The target was small ribosomal subunit protein uS17 from Anaplasma phagocytophilum.

Target sequence: MSKGVLVGVVTDARRDKTVKVSVYRMVHHKVYKKIVKKCRVYSVHDEQNRCARGDVVKIREHVPISATKRWIVVDE

Starting antibody Fv, numbered sequentially along its heavy (H:) and light (L:) chains: VH: QVQLVQSGAEVKKPGSSVKVSCKASGYTSTYNYMSWVRQAPGQGLEWIGGIDLEDGDTNYNAKFQGRVTITVDKSTTTAYMELSSLRSEDTAVYFCARHEELYGTLYMVVWGQGTTVTVSS VL: DIQMTQSPSSLSASVGDRVTITCKASQSIIYLLAWYQQKPGKAPKFLIYAAFARASGVPDRFSGSGSGTDFTLTISSLQPEDFATYFCQQAFDYPLTFGQGTKLEIK

A model of the two together, with the target as the first chain:
């Protein structure tokens, strides 16, 4: 059973087995006729500490690993 | 499986207009935005504009602003692109392309087969 | 407008070769980049999104990388069906813009 997958960029990888991933969603603003960039930051479990800042990764929702970590890094 | 089927080739004189259609076939309900892109012979790809298929809201490349009108007929699931005041440099293959709303980004996931528009005097 | 510059403009390669195509943006587009494959007389085909992710049905010999301004498309072992023109496209801001294309020819 597959859950939703998001793609984002690692913005912080300094913590053990935890990375911060910024996921951008581009929304058309109907009044200004412009793309508005919305960003949400996720706390993501990286079991093997493989991610570095600047990496583009897939993440998937998972059963909460901690109070703030409900996402895991997905290998292709 | 979604397919975008475009209207047939057109030969036009300078100063006239062309209207190209793009109909979704084998449909899913997942796309909300469609772009029009052209490719002159031997050239790269150029974005003309796009339309929100739900409410008809449009965005145009400034290069074409004032000459292009993009519309949608929801009852037939058909989008249209009309380019007026045609010039020889408008000779190109015109493509429609559907975006994937799920990602909230403007990637062109499914493309129509293309419509050749030839403008000659 | 965000300019997208591809290199090389064309290249010749043999079946089995490893091929790398680059795409540079005139400003940061984060990771909001797609690659398309176009064969003569056909529409472009969606190949890579989010700089690295393969579209459905794309063989794993195709890979993408990069973020910010510098991006690459790599074909790890070239197959006969891979001879085509490849375009990058930024999905960061209007107007949407494409690289000028890279034509990959059989040697």
């Amino acid at each position: 059973m597959s859950k939703g997958v998001l793609v984002g960029v690692v913005t912080d990888a300094r913590r053990d087995k935890t990375v911060k991933v910024s996921v951008y969603r581009m929304v058309h603003h109907k009044v200004y006729k412009k793309i508005v960039k919305k960003c949400r930051v996720y706390s993501v479990h990286d079991e093997q500490n493989r991610c570095a800042r600047g990496d583009v990764v897939k993440i998937r929702e998972h059963v909460p690993i901690s109070a703030t970590k409900r996402w895991i890094v997905v290998d292709e | 499986q979604v397919q975008l089927v475009q209207s047939g080739a057109e030969v036009k004189k300078p100063g006239s207009s062309v209207k190209v259609s793009c109909k979704a076939s084998g449909y899913t309900s997942t796309y909300n935005y469609m772009s029009w892109v052209r490719q002159a012979p031997g050239q790269g790809l150029e974005w003309i504009g796009g339309i929100d298929l739900e409410d008809g809201d449009t965005n145009y490349n400034a290069k074409f602003q004032g000459r292009v009108t993009i519309t949608v007929d929801k009852s037939t699931t058909t989008a249209y692109m009309e380019l007026s005041s045609l010039r020889s440099e408008d000779t190109a293959v015109y493509f429609c392309a559907r975006h994937e709303e799920l990602y909230g980004t403007l990637y062109m996931v499914v493309w129509g087969q293309g419509t050749t528009v030839t403008v000659s005097s | 407008d965000i300019q997208m510059t591809q290199s090389p403009s064309s290249l010749s390669a043999s079946v089995g070769d490893r091929v790398t195509i680059t795409c540079k943006a005139s400003q940061s587009i984060i990771y909001l980049l797609a690659w398309y494959q176009q064969k003569p007389g056909k529409a472009p085909k969606f190949l890579i999104y989010a700089a690295f992710a393969r579209a459905s049905g794309v063989p794993d010999r195709f890979s993408g990388s990069g973020s910010g301004t510098d991006f690459t498309l790599t074909i790890s072992s070239l197959q006969p069906e891979d001879f085509a023109t490849y375009f990058c496209q930024q999905a960061f801001d209007y107007p949407l813009t494409f690289g000028q294309g890279t034509k990959l020819e059989i040697k």

All structures and effects on binding were computed predictions, not measurements.

The first mutant carried L:Y31K in CDR-L1. The tyrosine had hydrogen-bonded to the backbone of target V7 and Y24 while packing against both and against G8, V9 and V56. The model suggested that L:Y31K left affinity far lower than before, so the starting design remained the current lead. No reliable binding pose emerged, plausibly because a flexible, charged lysine could not replace a ring anchored on a largely nonpolar surface.

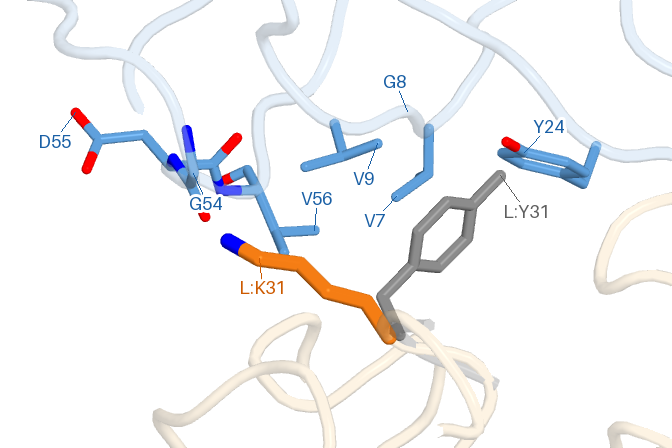
L:Y31K laid onto the earlier pose, with the old side chain gray, the new one orange, and target residues including V7, V9 and Y24 blue. Dashes in these pictures mark polar contacts in a single prediction; only those that persist from model to model count as bonds in the text.

L:D93Y, in CDR-L3, replaced an aspartate that formed a salt bridge with target K37. With this mutation, binding was expected to persist about unchanged. The tyrosine only grazed target I35, while L:F92 lost its backbone hydrogen bond to K37 and gained packing against target M26. These changes may have balanced out.

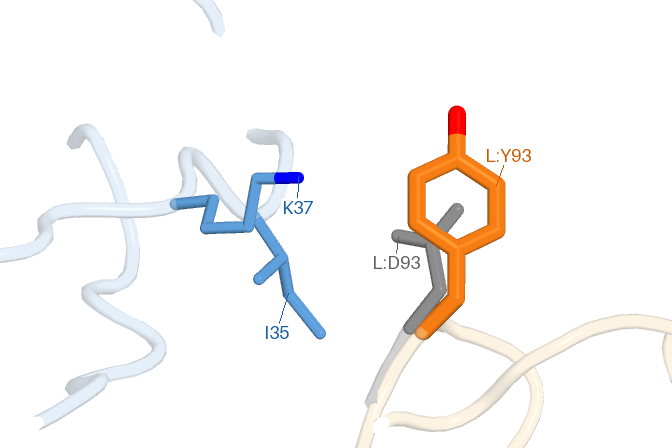
L:D93Y with target I35 and K37.

H:T58E changed a CDR-H2 threonine whose backbone hydrogen-bonded to target K33. After the mutation, the antibody was predicted to bind much as before. Glutamate kept the bond, probably because a main-chain contact depends little on the side chain.

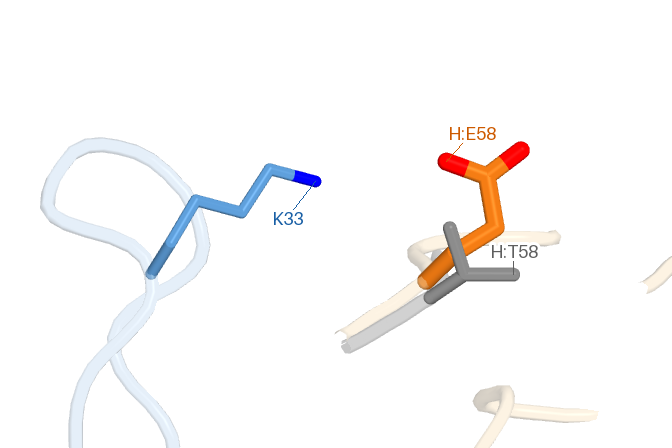
H:T58E with target K33.

Next door, H:D57E lengthened an aspartate that hydrogen-bonded to target H28 and formed a salt bridge with K33. The model suggested that this left affinity about where it was. Glutamate packed against both residues and gave up the hydrogen bond, but preserved the salt bridge, which was apparently enough.

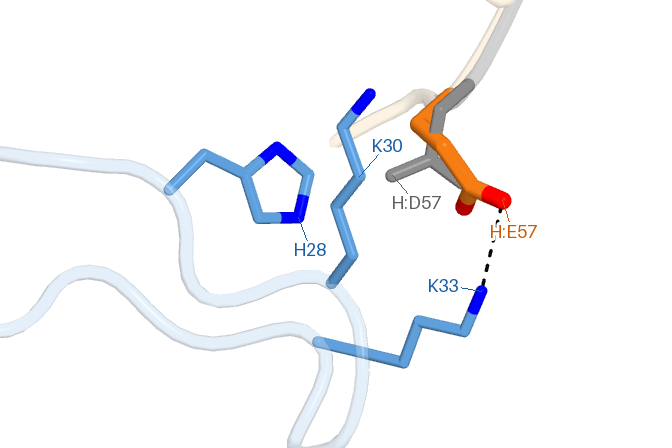
H:D57E with target H28, K30 and K33.

L:Y31V put a small, branched side chain in place of the tyrosine bonded to the backbone of target V7 and Y24. With valine there, binding was expected to weaken. The model could not place the antibody with confidence. Nonpolar character alone seemed insufficient, since valine has neither tyrosine's reach nor its hydroxyl.

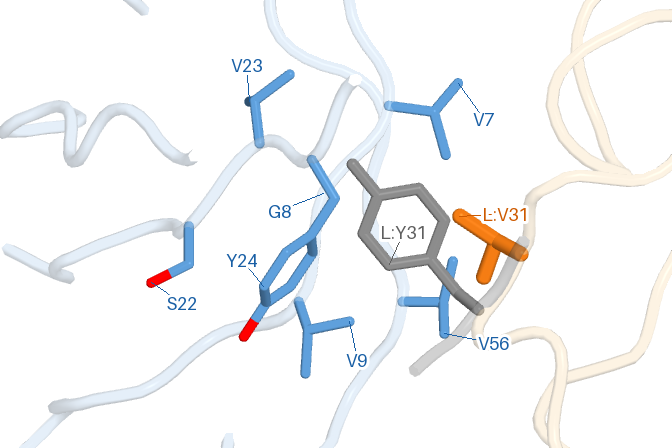
L:Y31V with target V7, G8, V9, Y24 and V56.

In CDR-L2, L:R54S replaced an arginine paired with target E76. After this mutation, the antibody was predicted to bind about as tightly as before. Serine made no lasting target contact, while H:L102 gained packing against target M1. The salt bridge probably contributed little, as is common for charge pairs exposed to water.

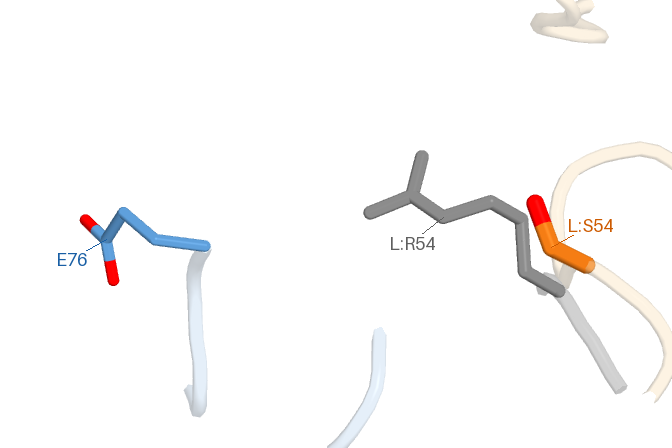
L:R54S with target E76.

H:D52Y exchanged a CDR-H2 aspartate, salt-bridged to target K30, for an aromatic residue. The model suggested that this left affinity higher than before, and the mutant became the current lead. The tyrosine packed against target H28. Contact with the histidine may have been worth more than the charge pair, particularly with H:D55 also available to partner K30.

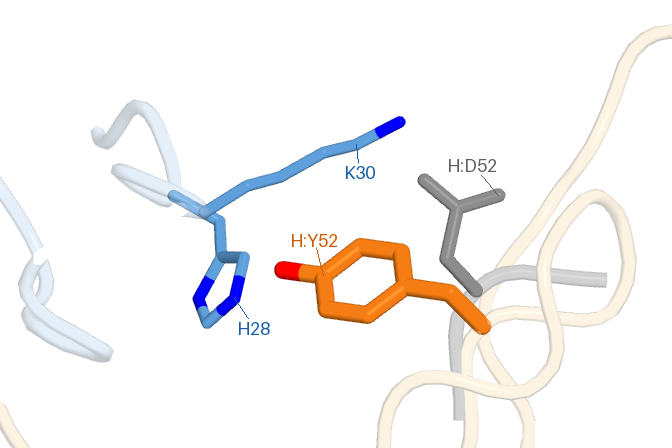
H:D52Y with target H28 and K30.

On that background, L:R54N replaced an arginine that now only brushed target E76. With asparagine in place, binding was expected to weaken. The new residue found no steady partner, and L:F52 lost its packing against target V7. Since serine had been tolerated earlier, an indirect effect on the loop seemed likelier than a need for positive charge.

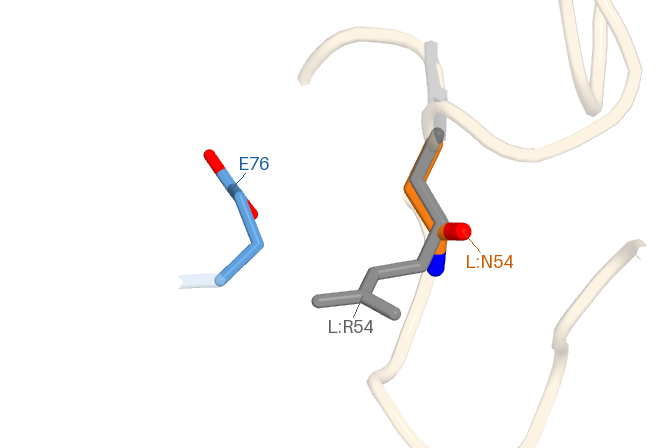
L:R54N with target E76.

L:I30W enlarged a CDR-L1 isoleucine that rested against target Y24. After the mutation, the antibody was predicted to bind more loosely. Tryptophan reached both Y24 and target K37, but the framework residue L:S67 lost its hydrogen bond to the backbone of target G54. The bulky ring may have gained its contact by disturbing the fit nearby.

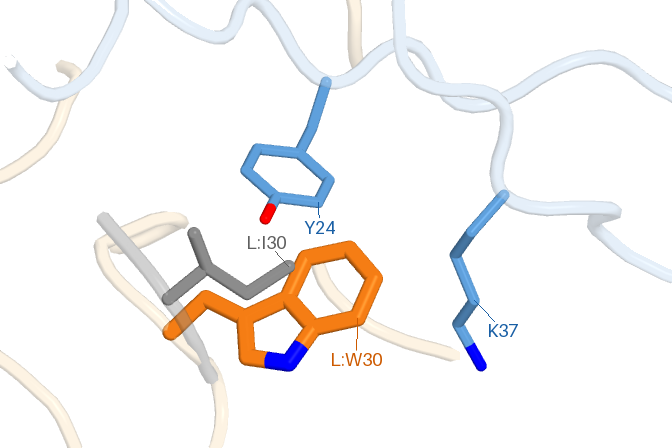
L:I30W with target Y24 and K37.

L:D93Y was then made in the lead carrying H:D52Y, where the aspartate only skimmed target I35 and K37. The model suggested that it left affinity lower than before. The tyrosine packed against I35, so the contacts did not explain the decline. The same mutation had been neutral in the starting design, a reminder that outcomes can depend on background.

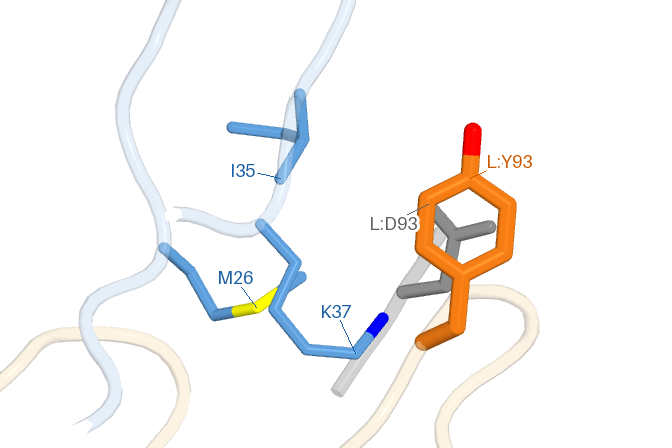
L:D93Y with target M26, I35 and K37.

L:Y31E introduced an acid where tyrosine had covered target V7, G8, V9, Y24 and V56. With this mutation, binding was expected to weaken sharply. As with lysine, no dependable pose was found, suggesting that this patch accommodated neither sign of charge.

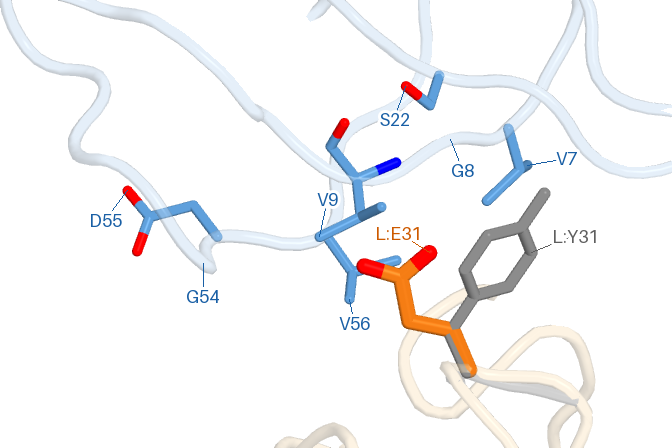
L:Y31E laid onto the earlier pose, with target V7, G8, V9 and V56.

L:Y31W substituted a larger aromatic for the same tyrosine, with its hydrogen bonds to target V7 and Y24. After this mutation, the antibody was predicted to bind less tightly. Tryptophan packed against target V9 and Y24 without those bonds, and the pose shifted. H:E54, H:N59 and H:L102 gained contacts with target K30, I35 and V5, respectively, while H:T105 lost target M26, and L:A50 and L:F52 lost V7. The indole probably could not fit the original arrangement.

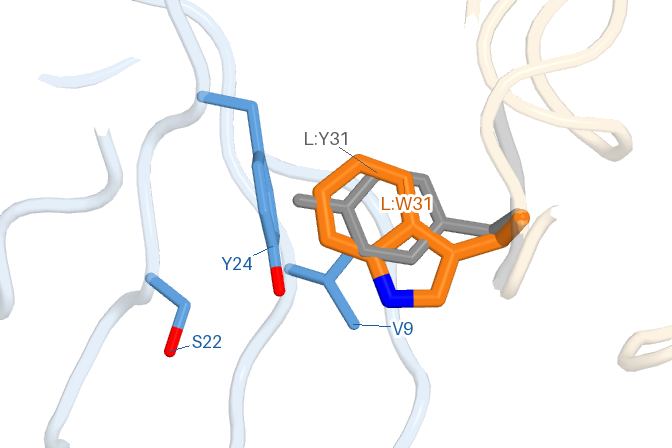
L:Y31W with target V9, S22 and Y24, the old binder laid onto the new pose.

L:F52I changed a CDR-L2 phenylalanine that lay against target V7, V56, V57 and K58. The model suggested that this raised affinity, and the mutant, which retained H:D52Y, became the current lead. Isoleucine kept the valine contacts and no longer packed against K58. A compact aliphatic side chain may have fitted these strand residues more comfortably than a flat ring.

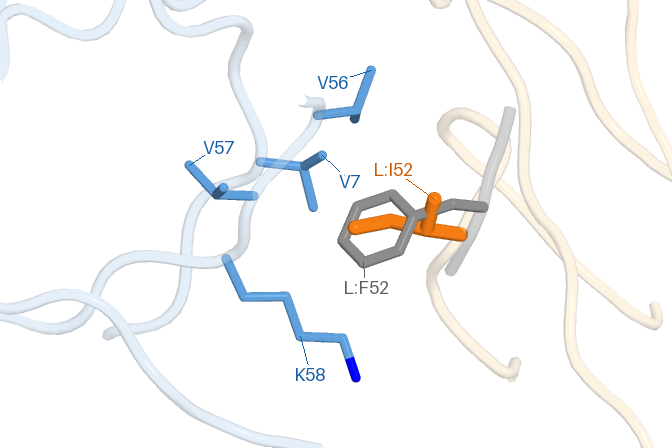
L:F52I with target V7, V56, V57 and K58.

L:Y94S shortened a CDR-L3 residue that leaned on target I35. With serine there, binding was expected to hold roughly steady. Serine had no stable target contact, but H:Y33 and H:L106 gained packing against I35, as did H:D57 against target K33. The heavy chain appeared to compensate for the missing ring.

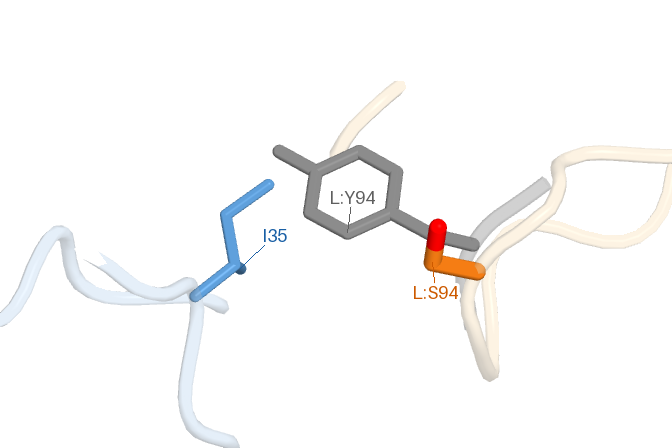
L:Y94S with target I35.

L:Y31F removed only the hydroxyl from the tyrosine bonded to the backbone of target V7 and Y24. After this mutation, the antibody was predicted to bind far more loosely. Phenylalanine kept all the ring's packing partners but lost the hydrogen bonds, and H:Y103 lost contact with target M1. This pointed to the hydroxyl as a key anchor, although the contacts did not explain why the penalty was larger than for valine or tryptophan in earlier leads.

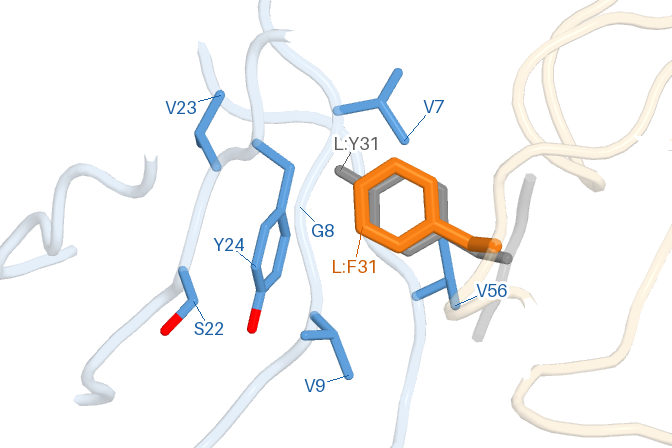
L:Y31F with target V7, G8, V9, Y24 and V56.

L:L96Y replaced a CDR-L3 leucine that had no consistent contact with the target. The model suggested that this left affinity higher than before, and the mutation joined H:D52Y+L:F52I in the current lead. Tyrosine reached target I35. Elsewhere, H:Y52 and H:D57 gained packing against target K30, and H:Y103 against target V5, while L:A50 and L:I52 lost target V7. The longer side chain probably filled space that leucine had left open.

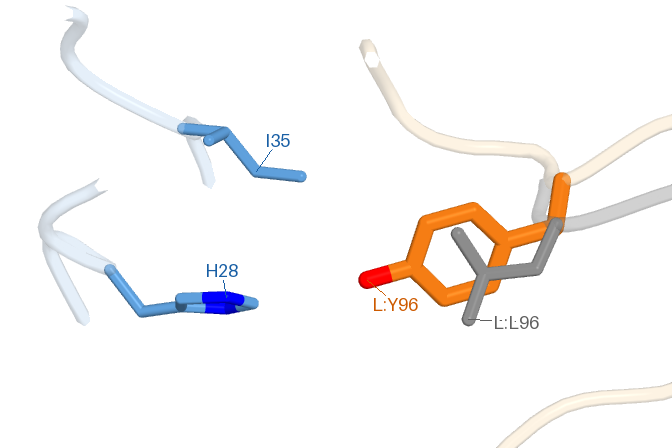
L:L96Y with target H28 and I35.

L:F92Y added a hydroxyl to a CDR-L3 phenylalanine that packed against target K37 and hydrogen-bonded to it through the backbone. With this mutation, binding was expected to stay much the same, and the current lead was kept. Both contacts survived, suggesting that either ring served. Salt bridges from L:R54 to target E76 and from L:D93 to K37 reappeared without evident benefit.

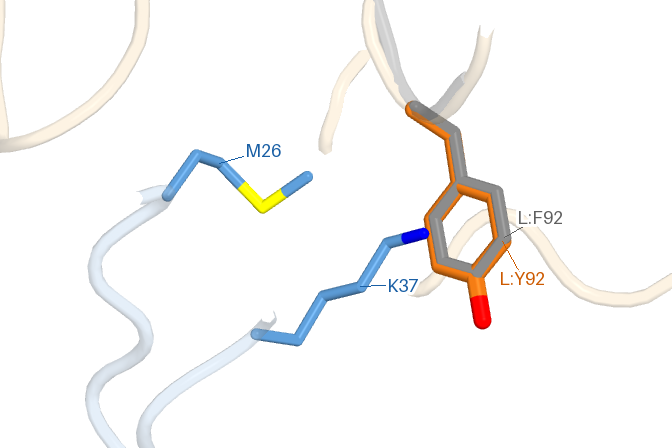
L:F92Y with target M26 and K37.

The best design in the series was H:D52Y+L:F52I+L:L96Y. It had a confidently modelled interface and was predicted to bind far better than the starting antibody.

Final sequence: VH: QVQLVQSGAEVKKPGSSVKVSCKASGYTSTYNYMSWVRQAPGQGLEWIGGIYLEDGDTNYNAKFQGRVTITVDKSTTTAYMELSSLRSEDTAVYFCARHEELYGTLYMVVWGQGTTVTVSS VL: DIQMTQSPSSLSASVGDRVTITCKASQSIIYLLAWYQQKPGKAPKFLIYAAIARASGVPDRFSGSGSGTDFTLTISSLQPEDFATYFCQQAFDYPYTFGQGTKLEIK

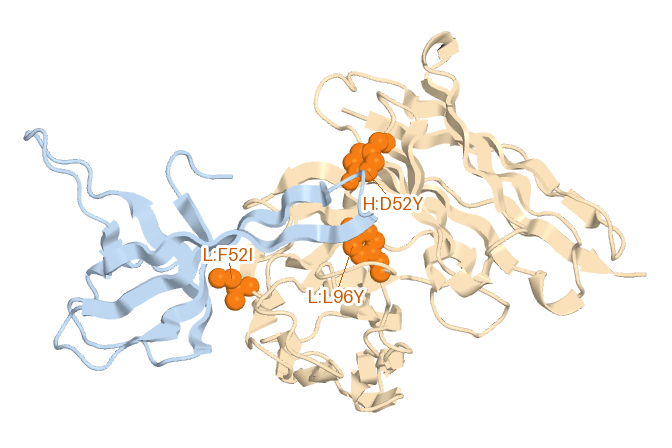
The final complex, with the target pale blue, the antibody pale orange and the side chains of H:D52Y+L:F52I+L:L96Y as orange spheres.

Above all, the predictions favored keeping L:Y31, with its ring on the target's valine-rich strands and its hydrogen bonds to the backbone of V7 and Y24. Beside it they preferred moderately sized nonpolar residues, L:I30 against target Y24 and L:I52 against target V56 and V57. Tyrosine was also favored where H:Y52 met target H28 and K30, and where L:Y96 reached target I35.

The final model drew further support from H:G104, which formed a main-chain hydrogen bond with target M26, and from H:T105 and L:L32 packed around that methionine. H:Y103 covered target M1 and V5 to V7, and H:D55 paired with target K30, although none of these antibody positions was varied. Aspartate or glutamate served at H:57 opposite target K33, and phenylalanine or tyrosine at L:92 opposite target K37.

The predictions argued against every tested replacement of L:Y31, even phenylalanine, against tryptophan at L:30 and, with H:Y52 present, against L:R54N and L:D93Y. Salt bridges to target E76 and K37 appeared dispensable. Overall, they favored well-fitted packing around preserved hydrogen bonds to the target's backbone.